The target is a YceI family protein from Flammeovirga, or possibly one domain of it. Its binding site brings together an aromatic patch on a strand and neighboring loop, a small hydrophobic helix, and a stretch rich in charged residues.

The target sequence is: MKHIIVATILLILGLSTRGFSQENGMSEVKFSISKVFWNVKGSFDKLNYTIQFNPEDIENAKIFGRVSIADINTSEEKRDHHLQAEEWFDSADFPEIKISSSTIKALKGNQFEGLFTITMKGVSKEKNIHFKVIDEEGIRYLESEFTLSLEDYAIGGGAASYVVGNTVTVQLKLMY

We start from this 68-residue minibinder, which meets the site with two helices: QSEAELEQMERTLRELKDDFREEKARARARGDDEAIDRLDREYGFAIDLAEQFIDEYRRELRAERRRQ

Here is the predicted structure of the unmutated complex.
């Protein structure tokens, strides 16, 4: 009984990842950090996520995601390499960023708010994240924009503060 | 206006390099080799990042001049 349930969950996760990541490449996670004239923009080359979310059955919602720091892409190879260092993401010890949902509630229209746990560089923080679900031509998308503080995760600071701000804006659009 | 922004970015880079030199000199005076290694990594990243942004900004300014 338990082994069948585990196998079913793994199949769903595998199908969801393959279908969204491989089918059209429309899913994306972008981030930006700005300080006056200094701007870092990036994304992650590979997205691993599961969205089990029906607007009419929120009680059974499950939203999980993870990305590898090795897949970070700021369009500059030397910068991407530097972001692996212990002063930044420390990918040798903390190779992944993870997000998972708990309580989700409906707002007006197609908008929702969920309590999510974000784990980055070994630090876990809870955050209320506002998102919307859009259905376009039979394709469903989860869209959100939110901010994170690098300081809250002990990332950056020091000399980098000359040119890198503390606030990260995350924009995501995930087909599911 | 765009030239003034570039000058400010270049000033920030010079300040960063000056701060690096001063911090490294203090660490050497203490004989603190671990601090020197940490400073090299930390400031190396920040300097590379600043130089990259400045180079990108210069390229954008040249492209805008050609379009105008």
């Amino acid at each position: 009984m338990k082994h069948i349930i585990v196998a079913t969950i793994l199949l769903i996760l595998g199908l969801s990842t393959r279908g969204f990541s491989q089918e059209n490449g429309m899913s994306e996670v972008k981030f930006s950090i700005s300080k006056v004239f200094w701007n870092v923009k990036g994304s992650f080359d590979k997205l691993n996520y599961t969205i089990q979310f029906n607007p009419e059955d929120i009680e059974n919602a499950k939203i999980f995601g993870r990305v590898s720091i090795a897949d970070i892409n700021t369009s500059e190879e030397k910068r991407d390499h530097h972001l692996q260092a212990e002063e930044w993401f420390d990918s040798a010890d903390f190779p992944e960023i993870k997000i998972s949902s708990s309580t989700i509630k409906a707002l007006k229209g197609n908008q929702f708010e969920g309590l999510f746990t974000i784990t980055m560089k070994g630090v876990s923080k809870e955050k209320n994240i506002h998102f919307k679900v859009i259905d376009e031509e039979g394709i469903r998308y989860l869209e959100s924009e939110f901010t994170l503080s690098l300081e809250d995760y002990a990332i950056g600071g020091g000399a980098a503060s000359y040119v890198v701000g503390n606030t990260v804006t995350v924009q995501l659009k995930l087909m599911y | 206006q765009s030239e003034a922004e570039l000058e400010q970015m270049e000033r920030t880079l010079r300040e960063l390099k000056d701060d690096f030199r001063e911090e490294k000199a203090r660490a050497r005076a203490r004989g603190d080799d671990e601090a020197i290694d940490r400073l090299d990594r930390e400031y190396g990243f920040a300097i590379d990042l600043a130089e990259q942004f400045i180079d990108e900004y210069r390229r954008e300014l040249r492209a805008e001049r050609r379009r105008q």

Every structure and outcome here is computed, and none has been measured. Each mutant is compared with the parent sequence, meaning the best design so far.

## Mutant 1: charges on helix 2

The binder mutations Arg41→Ile + Glu42→Lys + Asp48→Gln + Glu56→Thr are predicted to be severely damaging. In the parent, Arg41 and Asp48 form salt bridges with target Glu87 and Lys78, Glu42 hydrogen-bonds to the backbone of target Ala159, and Glu56 lies near the like-charged target Glu76. The mutant has no reliable pose, so we cannot tell which change matters.

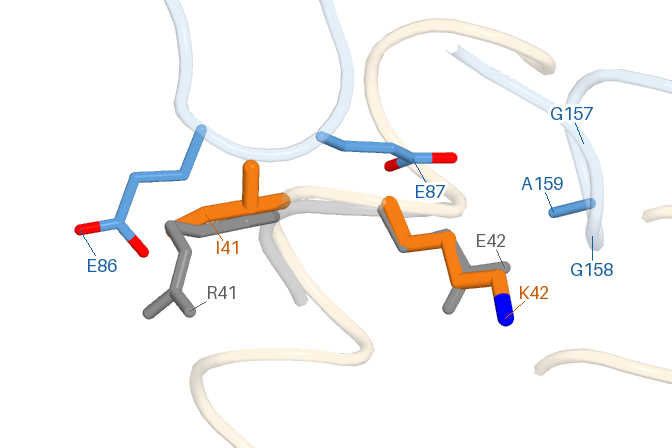
Glu42→Lys and Arg41→Ile near target Glu87 and Ala159, with old side chains gray, new ones orange and target residues blue. In every panel, a dashed line is a polar contact in that particular model; the description keeps to bonds found in a majority of the models.

## Mutant 2: moving aromatic rings

Glu5→Asp + Phe45→Arg + Phe53→Ile + Glu56→Phe is disfavored by the calculation. Asp5 loses hold of target Phe37, Ile53 keeps only Trp38 of its strand partners, and Phe56 just grazes Glu76. Arg45 gives up the ring's packing on target Trp88 and Ala160 and takes over Arg41's salt bridge to Glu87, while the pose shifts. Lost hydrophobic packing is a plausible cause.

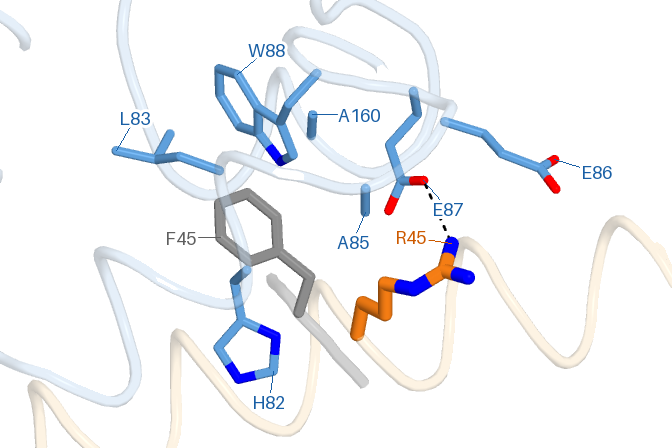
Phe45→Arg among target His82, Glu87, Trp88 and Ala160.

## Mutant 3: position 5

Glu5→Ile leaves the score essentially unchanged. Both side chains rest against target Phe37, so a more hydrophobic partner here seems to add little.

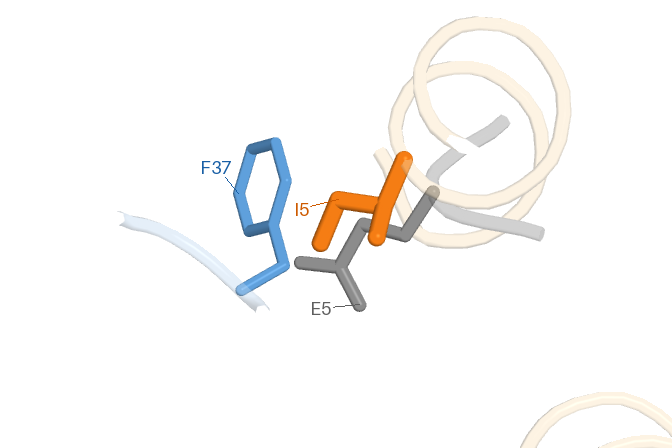
Glu5→Ile beside target Phe37.

## Mutant 4: helix 1 and position 42

With Glu5→Lys + Gln8→Ile + Leu16→Met + Glu42→Gln, the modelled interaction gets weaker. Lys5 and Ile8 still contact target Phe37, and Met16 reaches Val163 as well as Tyr162. Gln42 moves toward Glu87, abandoning Gly158 and the hydrogen bond to Ala159. That is the visible loss, but it need not be the cause.

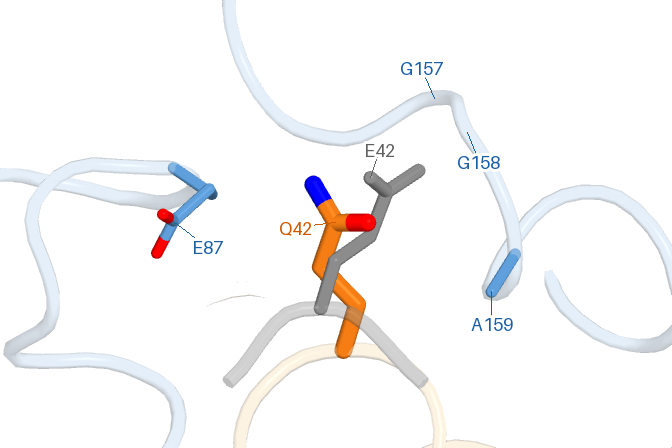
Glu42→Gln with target Glu87, Gly158 and Ala159.

## Mutant 5: a charge reversal

Arg41→Glu is predicted to be tolerated, with no real gain or loss. The salt bridge to target Glu87 disappears, and Glu41 finds no steady partner. The pair probably contributes little, as is common for salt bridges exposed to water.

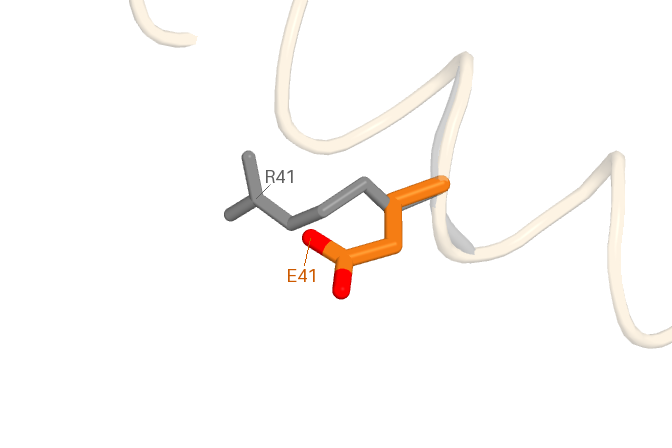
Arg41→Glu, with the old binder laid onto the new pose and no target residue near enough to draw.

## Mutant 6: position 16

Leu16→Phe is expected to give a much weaker binder. Leucine sits against target Tyr162, whereas phenylalanine leaves the prediction unable to place the binder confidently. Since this is the only mutation, we can infer that the space suits an aliphatic chain better than a bulky, rigid ring.

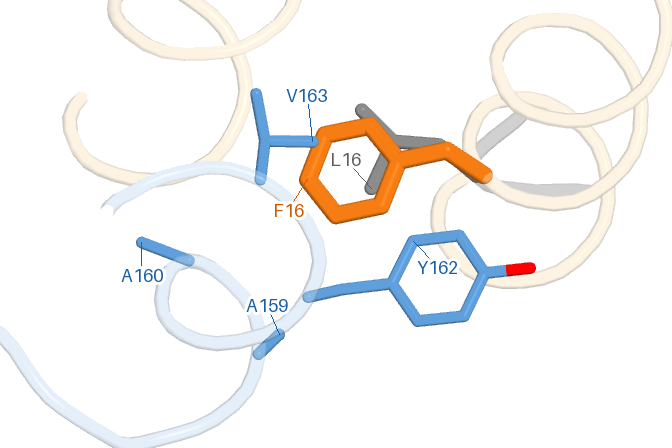
Leu16→Phe near target Tyr162 and Val163.

## Mutant 7: an amide at position 41

The calculation is indifferent to Arg41→Gln. The salt bridge gives way to a glancing contact with target Glu87. Positive, negative and neutral side chains have now fared alike here.

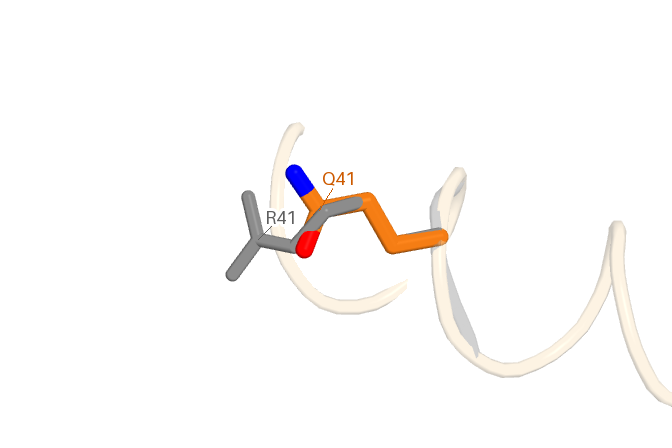
Arg41→Gln, with the old binder overlaid on the new pose and no target residue within drawing range.

## Mutant 8: position 53

Phe53→Leu is superior by the score and becomes the parent sequence. Phenylalanine lies across target Trp38, Asn39 and Val40; leucine keeps the hydrophobic Trp38 and Val40 and lets go of Asn39. Perhaps the smaller side chain seats the helix more comfortably. Isoleucine was tried only alongside other mutations, so we cannot compare it directly.

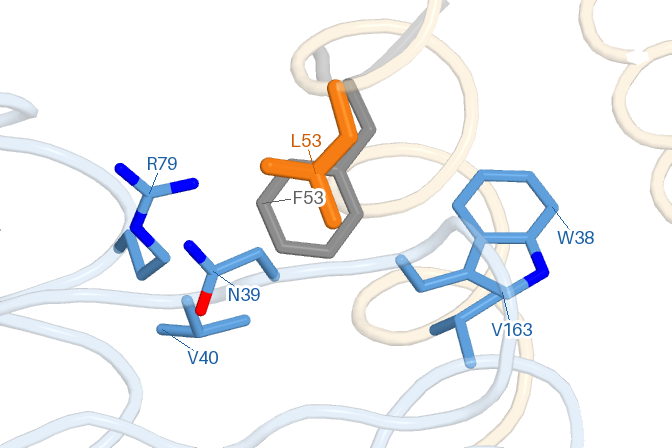
Phe53→Leu against target Trp38, Asn39 and Val40.

## Mutant 9: an amide at position 5

Glu5→Asn makes no appreciable difference to the modelled interaction. Asparagine leans on target Phe37 much as glutamate does, and the parent stays as it is.

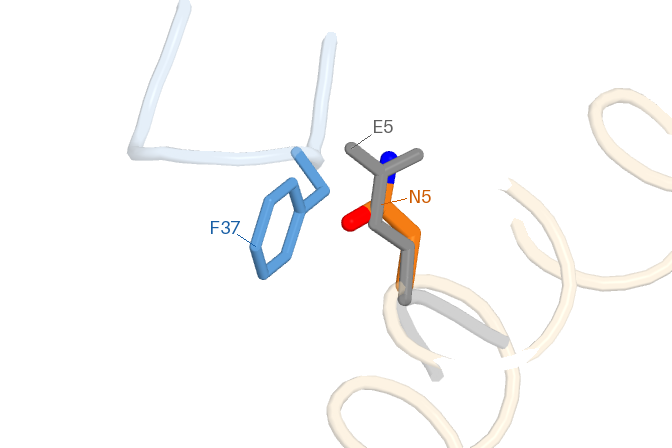
Glu5→Asn next to target Phe37.

## Mutant 10: polar residues and a glycine

Glu5→Asn + Gln8→Gly + Met9→Gln + Gln52→Ser is predicted to be advantageous, and the whole set is carried forward. Asn5 and Gln9 now hydrogen-bond to the backbone of target Phe37 while preserving the old packing, including position 9's contact with Trp38. Gly8 hardly reaches Phe37, and Ser52 keeps the hydrogen bond to target Arg79 but leaves Glu76.

Amides suit an exposed backbone, and removing the side chain at position 8 may let them approach it. Asn5 alone changed nothing, so the gain appears to need some of the other mutations.

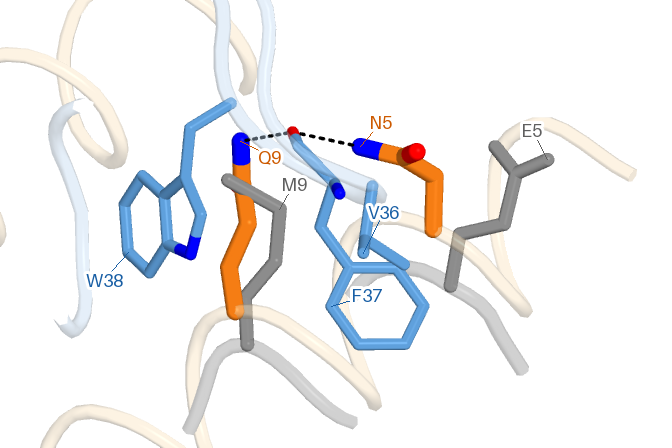
Met9→Gln and Glu5→Asn beside target Val36, Phe37 and Trp38.

## Mutant 11: the rim of the interface

The calculation favors Gln1→Pro + Glu15→Lys + Phe20→Tyr + Tyr43→Phe, giving us a new parent sequence. Lys15 packs against target Tyr162, which glutamate only brushed, and Phe43 stays on Ala159. Positions 1 and 20 have no steady target contact before or after.

Elsewhere, Arg41 regains its salt bridge to target Glu87, and Glu42 loses Gly158 and Ala159, so its backbone hydrogen bond is evidently dispensable here. Lysine's long chain lying on the tyrosine ring may help, though no mutation is isolated.

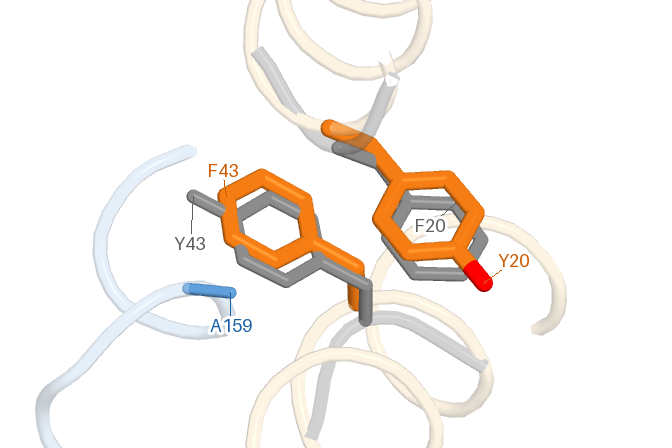
Tyr43→Phe and Phe20→Tyr, shown with target Ala159.

## Mutant 12: the center of the interface

Thr12→Leu + Phe43→Ile + Ala46→Tyr + Leu49→Ile is far inferior by the score. In the parent, Thr12 touches target Trp38 and Tyr162, Phe43 and Ala46 meet Ala159, and Leu49 contacts Arg79 and Val163. No trustworthy pose remains. Crowding is a reasonable guess, especially where tyrosine replaces a small alanine.

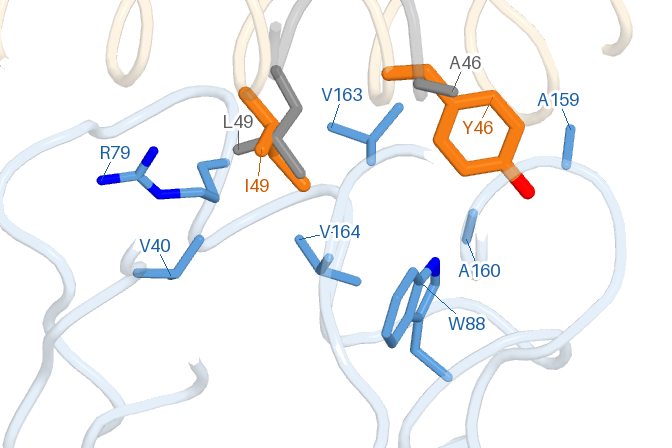
Ala46→Tyr and Leu49→Ile among target Arg79, Trp88, Ala159 and Val163.

## Mutant 13: positions 8, 12, 19 and 45

After Gly8→Glu + Thr12→Tyr + Asp19→Trp + Phe45→Asn, the modelled interaction gets much weaker. The pose is too uncertain to read, so we reason from the parent. Tryptophan cannot reproduce the way Asp19 accepts a hydrogen bond from target Tyr162, and asparagine is too small and polar to mimic Phe45 against Arg79, His82, Trp88 and Ala160. The added bulk at positions 8 and 12 could also hurt.

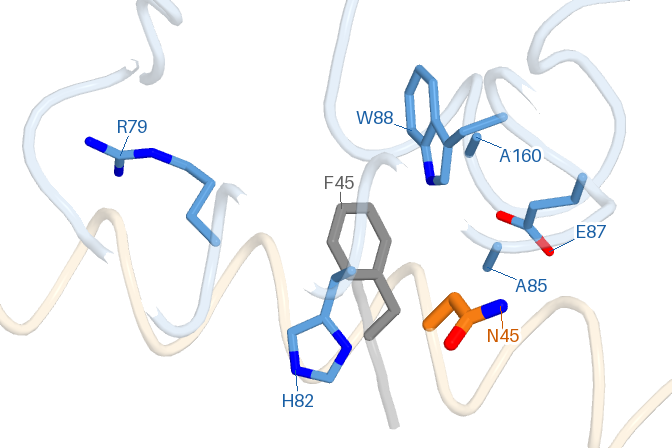
Phe45→Asn near target Arg79, His82, Trp88 and Ala160.

## Mutant 14: hydrogen bonders and position 53

Asn5→Val + Gln9→Tyr + Asp19→Trp + Leu53→Trp is strongly disfavored by the calculation, which finds no convincing pose. The set removes the amides that bond to target Phe37 and the carboxylate that bonds to Tyr162. It also puts a large ring opposite target Trp38, where shrinking the side chain had helped. Any of these could contribute.

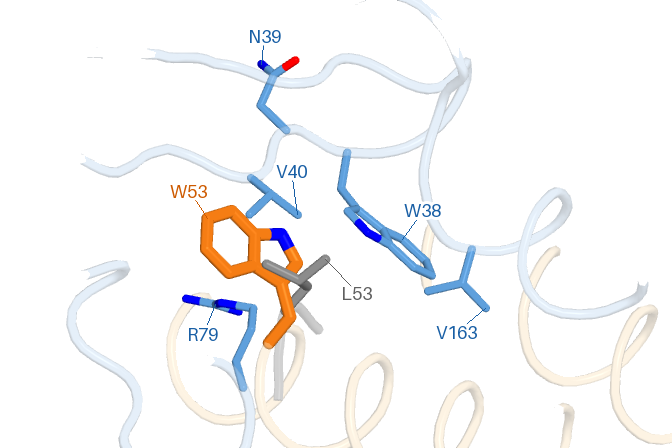
Leu53→Trp facing target Trp38, Asn39 and Val40.

## Mutant 15: hydrophobic residues along helix 1

We expect a far weaker binder from Gln9→Ile + Thr12→Val + Leu16→Phe + Asp19→Phe. Again the binder cannot be placed with confidence. The hydrogen bonds from Gln9 to target Phe37 and from Asp19 to Tyr162 become impossible, and Thr12 loses its hydroxyl. Phe16 was severely damaging alone in an earlier parent and may suffice to explain this result.

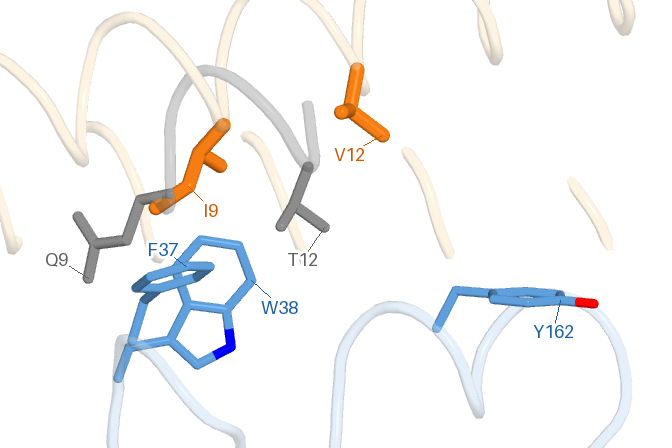
Gln9→Ile and Thr12→Val beside target Phe37, Trp38 and Tyr162.

## What the predictions favor

The best design overall is mutant 11, which also carries the mutations of mutants 8 and 10. It is far superior to the start by the score, and its interface is predicted with confidence.

Its sequence is: PSEANLEGQERTLRKLKDDYREEKARARARGDDEAIDRLDREFGFAIDLAESLIDEYRRELRAERRRQ

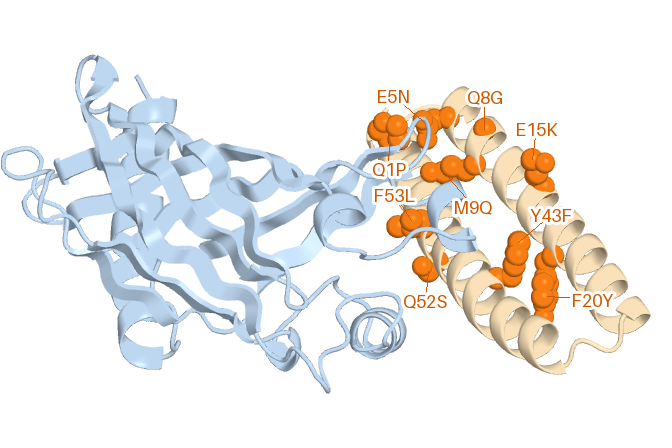
The final complex, with the target pale blue, the binder pale orange and side chains that differ from the start as orange spheres.

On helix 1, the predictions favor the combination of amides at binder positions 5 and 9, bonding to the backbone of target Phe37, with glycine at 8. Thr12, Lys15, Leu16 and Asp19 surround target Tyr162, offering modest packing and a hydrogen bond.

On helix 2, they favor Leu53 against target Trp38, alongside Ala50 and Ile54. The best design also keeps Phe45 against target His82 and Trp88, small Ala46 against Ala159, and Leu49 against Val163, with Asp48 and Ser52 as polar partners for Lys78 and Arg79. Of all these choices, only leucine at 16 and 53 is supported by single mutations, while charge at 41 seems to matter little.

Avoid phenylalanine at 16, and be wary of removing the ring at 45, enlarging 12 or 46, or trading hydrogen bonds for hydrophobic bulk. Despite its aromatic surface, this target is predicted to prefer compact side chains with well-placed polar groups.